A nanobody against the acetolactate synthase small subunit

The target was the small subunit of acetolactate synthase from Bacillota, or possibly one domain of it: MEKGRSLFRELLLVKVACDKTNRAAIREIVDIYRGKIISLSKTCMIVELTGASEKIDGFLDMLSCYDVLEVCRTGVTGISRDANTEVEDEE

The starting binder was a nanobody of 124 residues: QVQLVESGGGLVQAGGSLRLSCAASRRIFSRYVIAWFRQAPGKEREFVAKIGYVYGIPTYGDSVKGRFTISRDKGKNTVYLQMDSLKPEDTAVYYCAAGRYITRYRPEDYVDYWGQGTQVTVSS

Here is the predicted structure of the unmutated complex.
């Protein structure tokens, strides 16, 4: 089975503790991964990120030295690249 | 099937060093955050260190930062915990653990696999 015959995507919601000292650093990581800050308070932010599982995994690894409070991943969804509508297995 | 196997525990004098090993299956090593926890008698289990699998970024508990080093050996599917400048307070059963992600906030909630534990005893 060829991985390039299908596209797989996953949605992540992650809640990260933050304060004045680290908010900018966390935002930079979010921006690099092209995520969205969908909620912000004085003490935490919630980030939405979509992409392949490898992108999500890398993002979470980059956040590993911060206080991640909650992680919610939807799992992958997939769609065929070509006119064939069958979804290939996710790897 | 056994997913995580700890080794390297034992008795050591205060100020000494010890290296723990956590051998993991290939699937666990390549797709899971691997962490060390420890539990002293009568105490709650404590997060010690974790290491990510994408970039290998290490994180440490405050009580061990600067003294312990976590690392990965991809060739052996093994994570090491190098423990230097050991103190009697480091005496505990040390557990290897794995999760798709392990937070510093309630870290045990995200653990999918636990090892059997290995005893580390630091004598004064």

Residues are numbered sequentially along each chain, not by an antibody scheme. All structures and changes in binding described here were computed, not measured.

The site had two parts. The binder's CDR2 lay against a helical surface formed by target Tyr33, Asp57, Gly58, Asp61 and Met62. Its CDR3 mainly followed the target's loop from Ser64 to Val68 and the strand running on through Leu69 and Val71 to Arg73. Each trial made substitutions in the binder's parent sequence, meaning the best design up to that point.

Trial 1. We begin with Tyr53Phe+Tyr110Trp. In CDR2, Tyr53 rested against target Asp57 and hydrogen-bonded to it, while in CDR3, Tyr110 touched target Val71. The pair left the nanobody a stronger predicted binder and entered the parent sequence. Phe53 kept the contact without the hydrogen bond, Trp110 spread across target Leu69, Glu70 and Val71, and binder Arg104 gained a hydrogen bond to the backbone of target Cys65. Broader coverage of the strand may explain the gain, though neither substitution was tested alone.

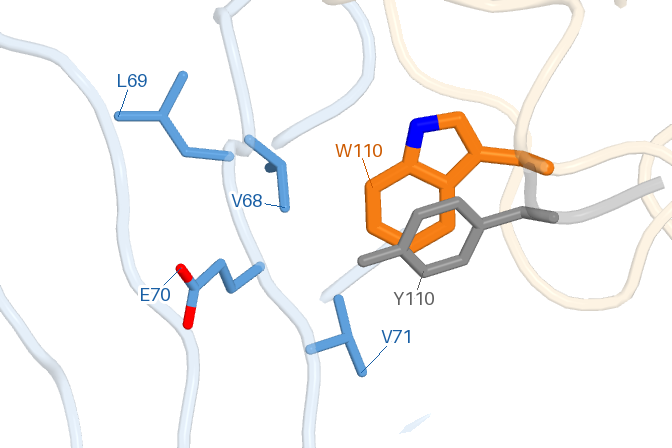
Tyr110Trp beside target Val68, Leu69, Glu70 and Val71, with the old side chain gray, the new one orange and the target's residues blue. Only one of the repeated predictions is pictured each time, with dashes for its possible hydrogen bonds; the discussion ignores those that don't recur across predictions.

Trial 2. Next came Val54Tyr+Tyr55Leu, in CDR2. Val54 touched target Asp57, Gly58 and Asp61, and Tyr55 covered target Gly58, Asp61 and Met62 while hydrogen-bonding to target Tyr33. Put simply, the pair was predicted to make the binder stick far less tightly. The variant could not be placed reliably on the target. Leucine cannot make that side-chain hydrogen bond, and a tyrosine at 54 may have crowded the helix.

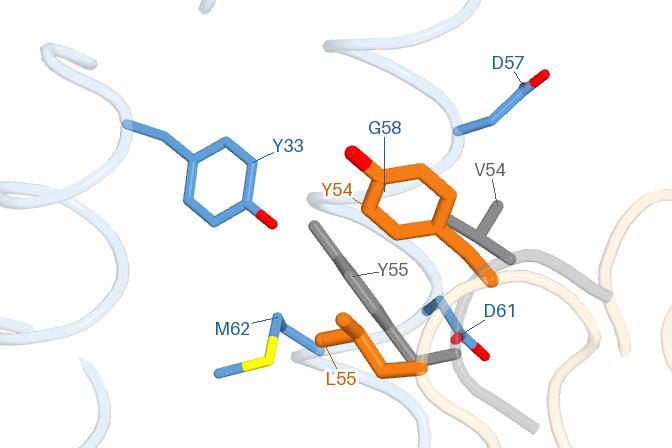
Val54Tyr+Tyr55Leu with target Tyr33, Asp57, Gly58, Asp61 and Met62.

Trial 3. Tyr55Lys+Ile57Arg replaced the same tyrosine and a nearby isoleucine, both lying against target Asp61 and Met62. Following these substitutions, predicted binding was sharply reduced. No convincing binding arrangement emerged. Positive charges might seem natural beside an aspartate, but flexible, charged chains probably made poor covers for the target's glycine and methionine.

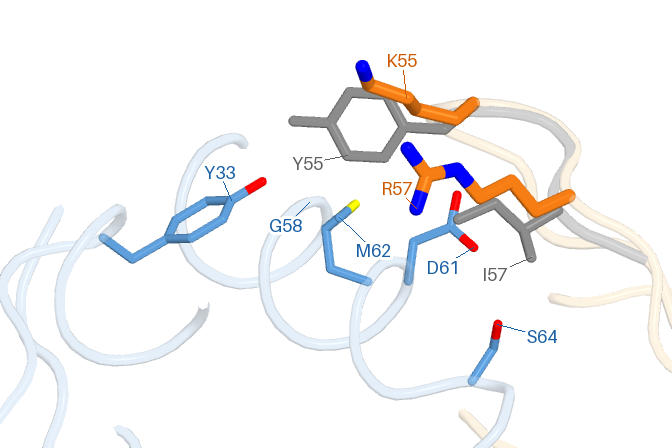
Tyr55Lys+Ile57Arg superimposed on the parent's pose, with target Tyr33, Gly58, Asp61 and Met62.

Trial 4. Thr103Leu+Arg104Gln took us to CDR3. Thr103 touched target Val68 and hydrogen-bonded to its backbone, while Arg104 bonded to the backbone of target Cys65 and formed a salt bridge with target Asp67. Given this pair, the model expected greatly diminished binding. The position of the binder became uncertain. Leucine has no hydroxyl and glutamine no charge, so either could have loosened the hold on the target's loop.

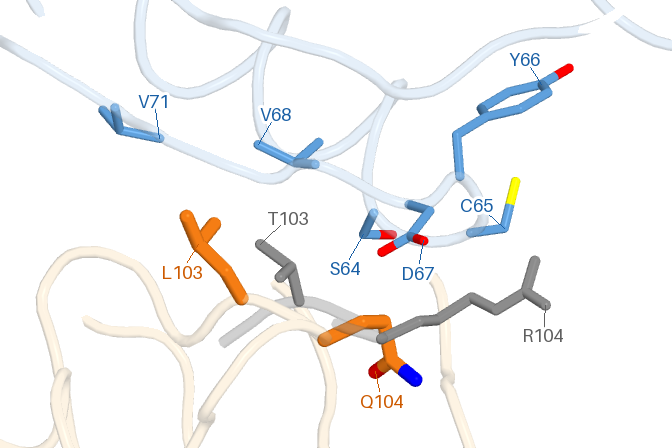
Thr103Leu+Arg104Gln with target Cys65, Tyr66, Asp67 and Val68.

Trial 5. Thr103Ser+Tyr105Trp changed the threonine at target Val68 again, along with a CDR3 tyrosine resting on target Leu69. Where these were made, predicted affinity climbed steeply, and both joined the parent sequence. Ser103 preserved the backbone hydrogen bond, and Trp105 reached target Asp67 as well as Leu69. Binder Tyr101 left target Val71 and Arg73 for Val68, which binder Trp110 now touched too. A smaller residue at 103 and a wider ring at 105 may together have let CDR3 settle around that valine.

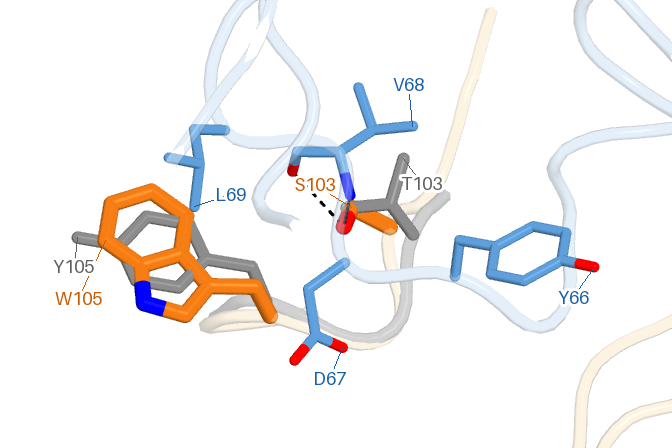
Thr103Ser+Tyr105Trp with target Tyr66, Asp67, Val68 and Leu69.

Trial 6. In Gly52Asp+Arg104Phe, the CDR2 glycine only grazed target Asp61, whereas the arginine engaged target Cys65, Tyr66 and Asp67. For this variant, the computed strength of binding shrank drastically. There was no dependable model of the complex. An aspartate near target Asp61 could have been repelled, and phenylalanine could not reproduce the arginine's polar bonds.

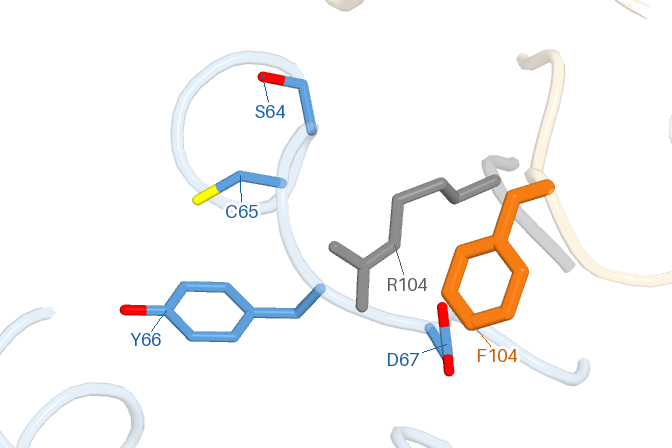
Arg104Phe superimposed on the parent's pose, with target Ser64, Cys65, Tyr66 and Asp67.

Trial 7. Tyr55Gly+Arg104Thr altered both parts of the interface, the tyrosine over target Gly58 and Met62 and the arginine paired with target Asp67. It left the nanobody a much weaker predicted binder, with no well-defined position on the target. Glycine removed the ring altogether and probably made CDR2 more flexible. That could have been enough, although the threonine's share is unknown.

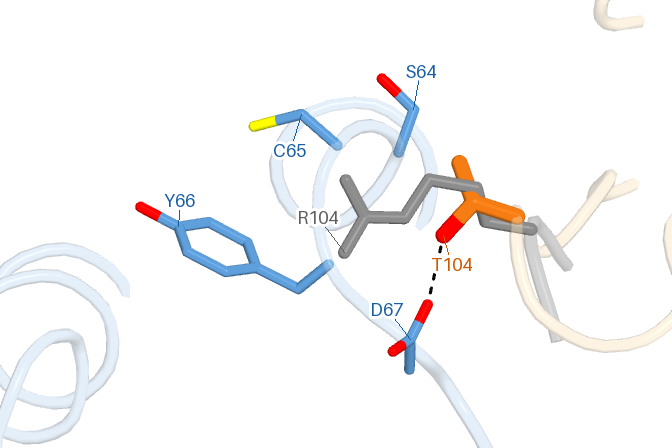
Arg104Thr with target Ser64, Cys65, Tyr66 and Asp67.

Trial 8. Tyr101Ala+Trp110Gly concerned two CDR3 rings. Tyr101 lay against target Leu60 and Val68, and Trp110 stretched from target Val68 to Val71. Put simply, the model had this binder sticking far less tightly, and could not settle on how it would sit. Such small replacements presumably left the target's nonpolar side chains uncovered.

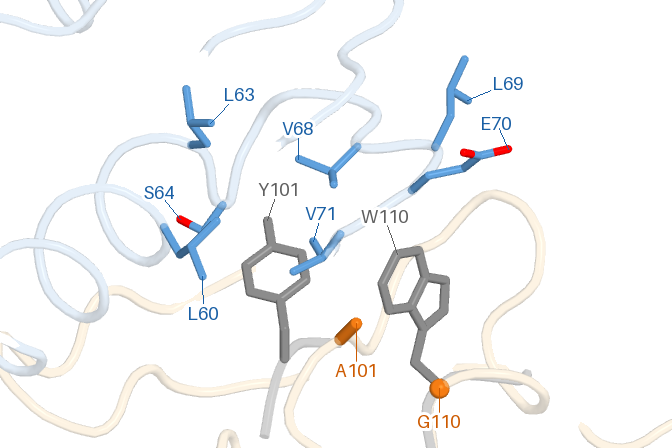
Tyr101Ala+Trp110Gly superimposed on the parent's pose, with target Leu60, Val68, Leu69, Glu70 and Val71.

Trial 9. Gly52Gln+Trp110Arg involved the glycine at the edge of target Asp61 and the tryptophan along the target's strand. Following this pair, computed binding was greatly reduced. The complex was too uncertain to read contacts from. Arginine might have paired with target Glu70, but seems ill suited to the leucine and valine flanking it. There may also have been little room for a side chain at 52.

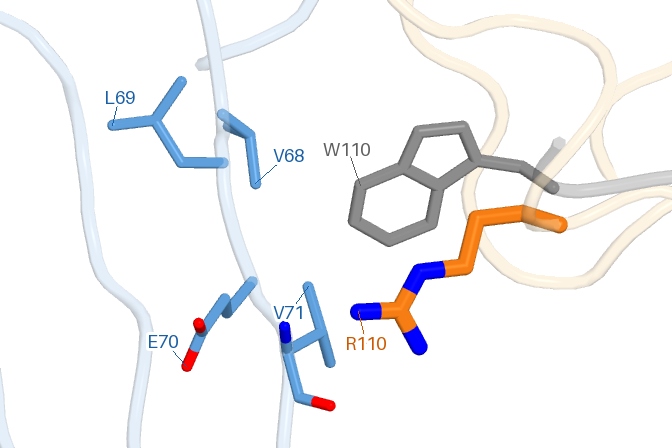
Trp110Arg superimposed on the parent's pose, with target Val68, Leu69, Glu70 and Val71.

Trial 10. Phe53Asn+Arg100Tyr changed two residues facing target Asp57. Phe53 leaned on it, and Arg100, in CDR3, formed a salt bridge with it while sitting near the like charge of target Arg73. Given these substitutions, the model expected much diminished binding. Tyr100 touched and hydrogen-bonded to target Arg73, but Asn53 merely brushed target Asp61. Relieving the repulsion apparently did not make up for giving up both the ring contact and the salt bridge at Asp57.

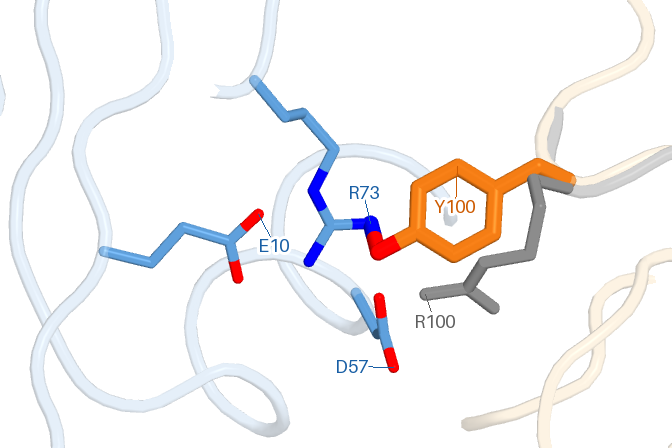
Arg100Tyr with target Glu10, Asp57 and Arg73.

Trial 11. Ile57His+Arg104Tyr exchanged the isoleucine against target Asp61 and Met62, and the arginine along target Cys65 to Asp67. Where these were made, predicted affinity fell a long way. No trustworthy placement was found. Histidine is more polar than isoleucine and may have suited the methionine less well, while a rigid ring at 104 may have fitted the loop poorly.

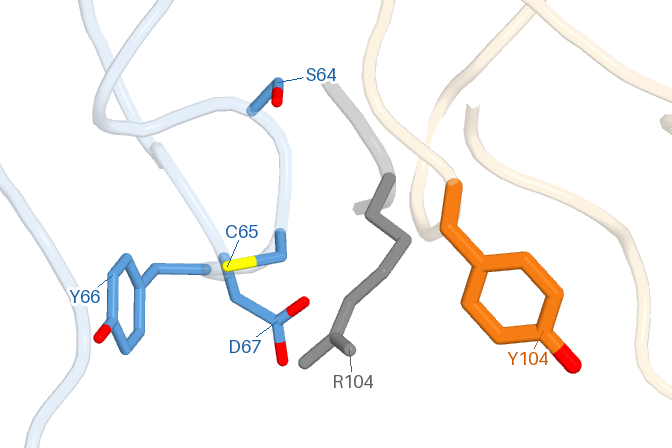
Arg104Tyr superimposed on the parent's pose, with target Ser64, Cys65, Tyr66 and Asp67.

Trial 12. In Lys50Asp+Arg100Tyr, the CDR2 lysine made only glancing contact with target Ser64, and the arginine bridged to target Asp57. For this variant, the predicted strength of binding shrank severely, and its orientation was unresolved. Both substitutions removed positive charge opposite a surface carrying several aspartates, which is a plausible cause. Arg100Tyr had now fared badly with different partners, though never on its own.

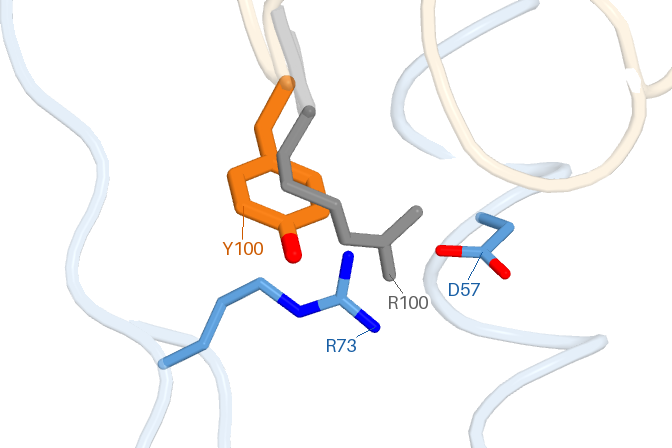
Arg100Tyr superimposed on the parent's pose, with target Asp57 and Arg73.

Trial 13. Tyr55Trp+Arg104Leu returned to the tyrosine bonded to target Tyr33 and the arginine bridged to target Asp67. The pair left the nanobody a stronger binder in the prediction and was carried into the parent sequence. Trp55 kept the tyrosine's contacts and added a hydrogen bond to the backbone of target Gly58, while binder Gly56 gained a backbone hydrogen bond to target Asp61. Leu104 simply rested against target Cys65. The salt bridge was thus dispensable in this setting, but whether leucine helped or was offset by a better fit at 55 remained open.

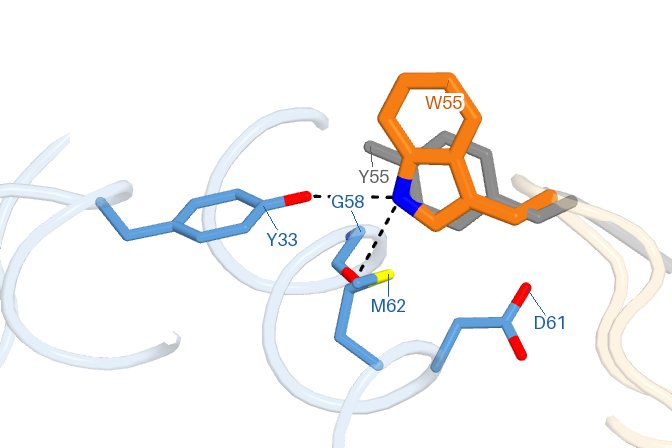
Tyr55Trp with target Tyr33, Gly58, Asp61 and Met62.

Trial 14. Phe53Trp+Val54Met enlarged neighbouring CDR2 residues. Both touched target Asp57, and Val54 also met target Gly58 and bonded through its backbone to target Asp61. Put simply, this binder was expected to stick much less tightly. Trp53 stayed against Asp57, while Met54 extended to target Glu54 but lost the backbone hydrogen bond. The extra bulk may have nudged CDR2 out of its close fit with the helix.

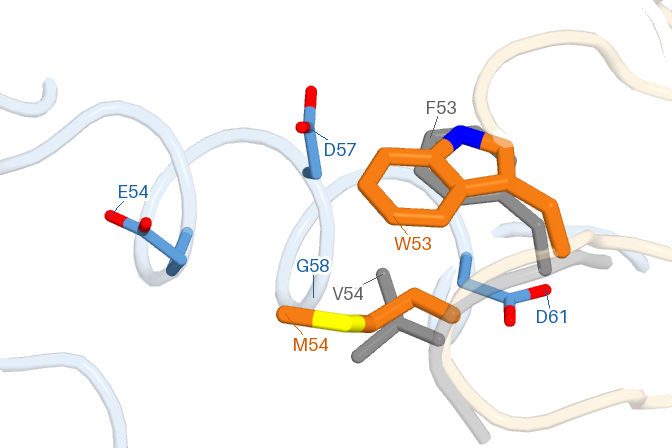
Phe53Trp+Val54Met with target Glu54, Asp57, Gly58 and Asp61.

Trial 15. Trp55Asn+Trp110Leu replaced one tryptophan over target Gly58, Asp61 and Met62 and another along target Val68 to Val71. Following these substitutions, modelled binding was heavily reduced, with no credible geometry for the complex. Asparagine can hydrogen-bond and leucine is nonpolar, but neither offers the broad, flat face that these surfaces seemed to prefer.

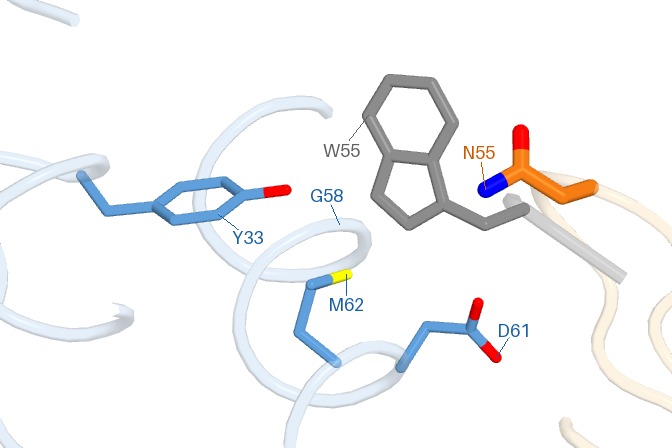
Trp55Asn with target Tyr33, Gly58, Asp61 and Met62.

Trial 16. In Trp55Leu+Leu104Phe, the tryptophan had been hydrogen-bonding to target Tyr33 and Gly58, and the leucine touching target Cys65. Given this pair, the model expected severely diminished binding and could not locate the binder with confidence. Leucine at 55 gave up both ring and side-chain hydrogen bonding, and a ring added at 104 apparently could not compensate.

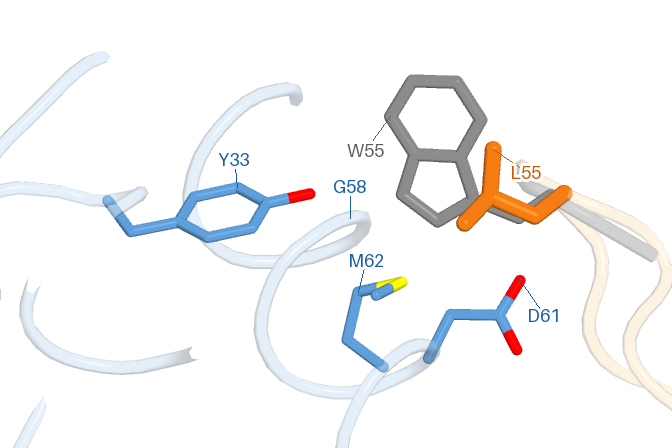
Trp55Leu superimposed on the parent's pose, with target Tyr33, Gly58, Asp61 and Met62.

Trial 17. Val54Thr+Ser103Thr made conservative changes to the valine against target Asp57 and Gly58 and the serine bonded to target Val68. Where these were made, predicted affinity dropped steeply. Both positions kept their hydrogen bonds, but Thr54 exchanged contact with Asp57 for Asp61. Binder Tyr101 moved off target Val68 and back to Val71 and Arg73, reversing the shift in trial 5. This suggests that the extra methyl at 103 influenced the ring's position, though added polarity at 54 may also have been costly.

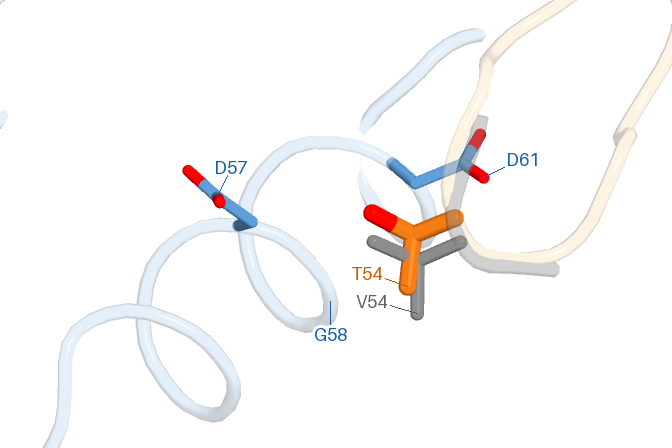
Val54Thr with target Asp57, Gly58 and Asp61.

The best design overall was the one from trial 13, carrying Tyr53Phe+Tyr55Trp+Thr103Ser+Arg104Leu+Tyr105Trp+Tyr110Trp. It was predicted to bind far better than the starting nanobody, with a confidently modelled interface.

Its sequence was: QVQLVESGGGLVQAGGSLRLSCAASRRIFSRYVIAWFRQAPGKEREFVAKIGFVWGIPTYGDSVKGRFTISRDKGKNTVYLQMDSLKPEDTAVYYCAAGRYISLWRPEDWVDYWGQGTQVTVSS

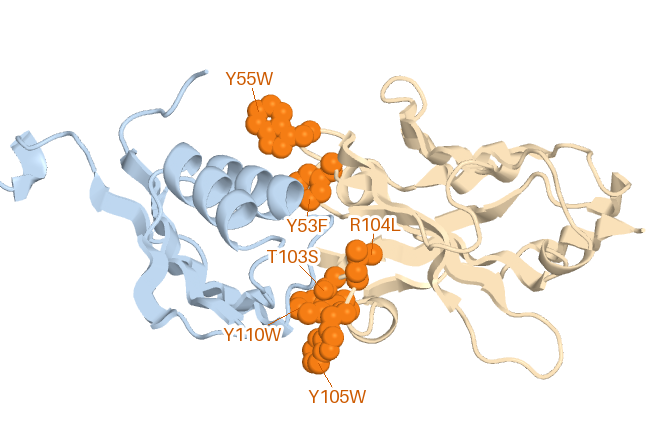
The whole final complex, with the target pale blue, the binder pale orange and the side chains that differ from the start as orange spheres.

So what does this target want from a binder? Since the substitutions came in pairs, each preference is an inference. On the helical side, the predictions favored an aromatic residue able to hydrogen-bond at binder position 55, with tryptophan covering target Gly58, Asp61 and Met62 and reaching Tyr33. Around it they favored Gly52, Phe53, a compact nonpolar Val54 and Ile57, with the CDR2 backbone bonded to target Asp61. They also favored keeping Lys50 at target Ser64 and Arg100 opposite target Asp57.

Along the target's loop and strand, the predictions favored broad rings at binder positions 101, 105 and 110, covering target Leu60, Val68, Leu69 and Val71, and a small hydroxyl side chain at 103 to meet the backbone of Val68. Position 104 accommodated arginine or leucine. The things to avoid, by these predictions, were nonaromatic residues at 55 or 110, side chains at 52, added bulk or polarity at 54, rings at 104 and the loss of positive charge at 50 or 100.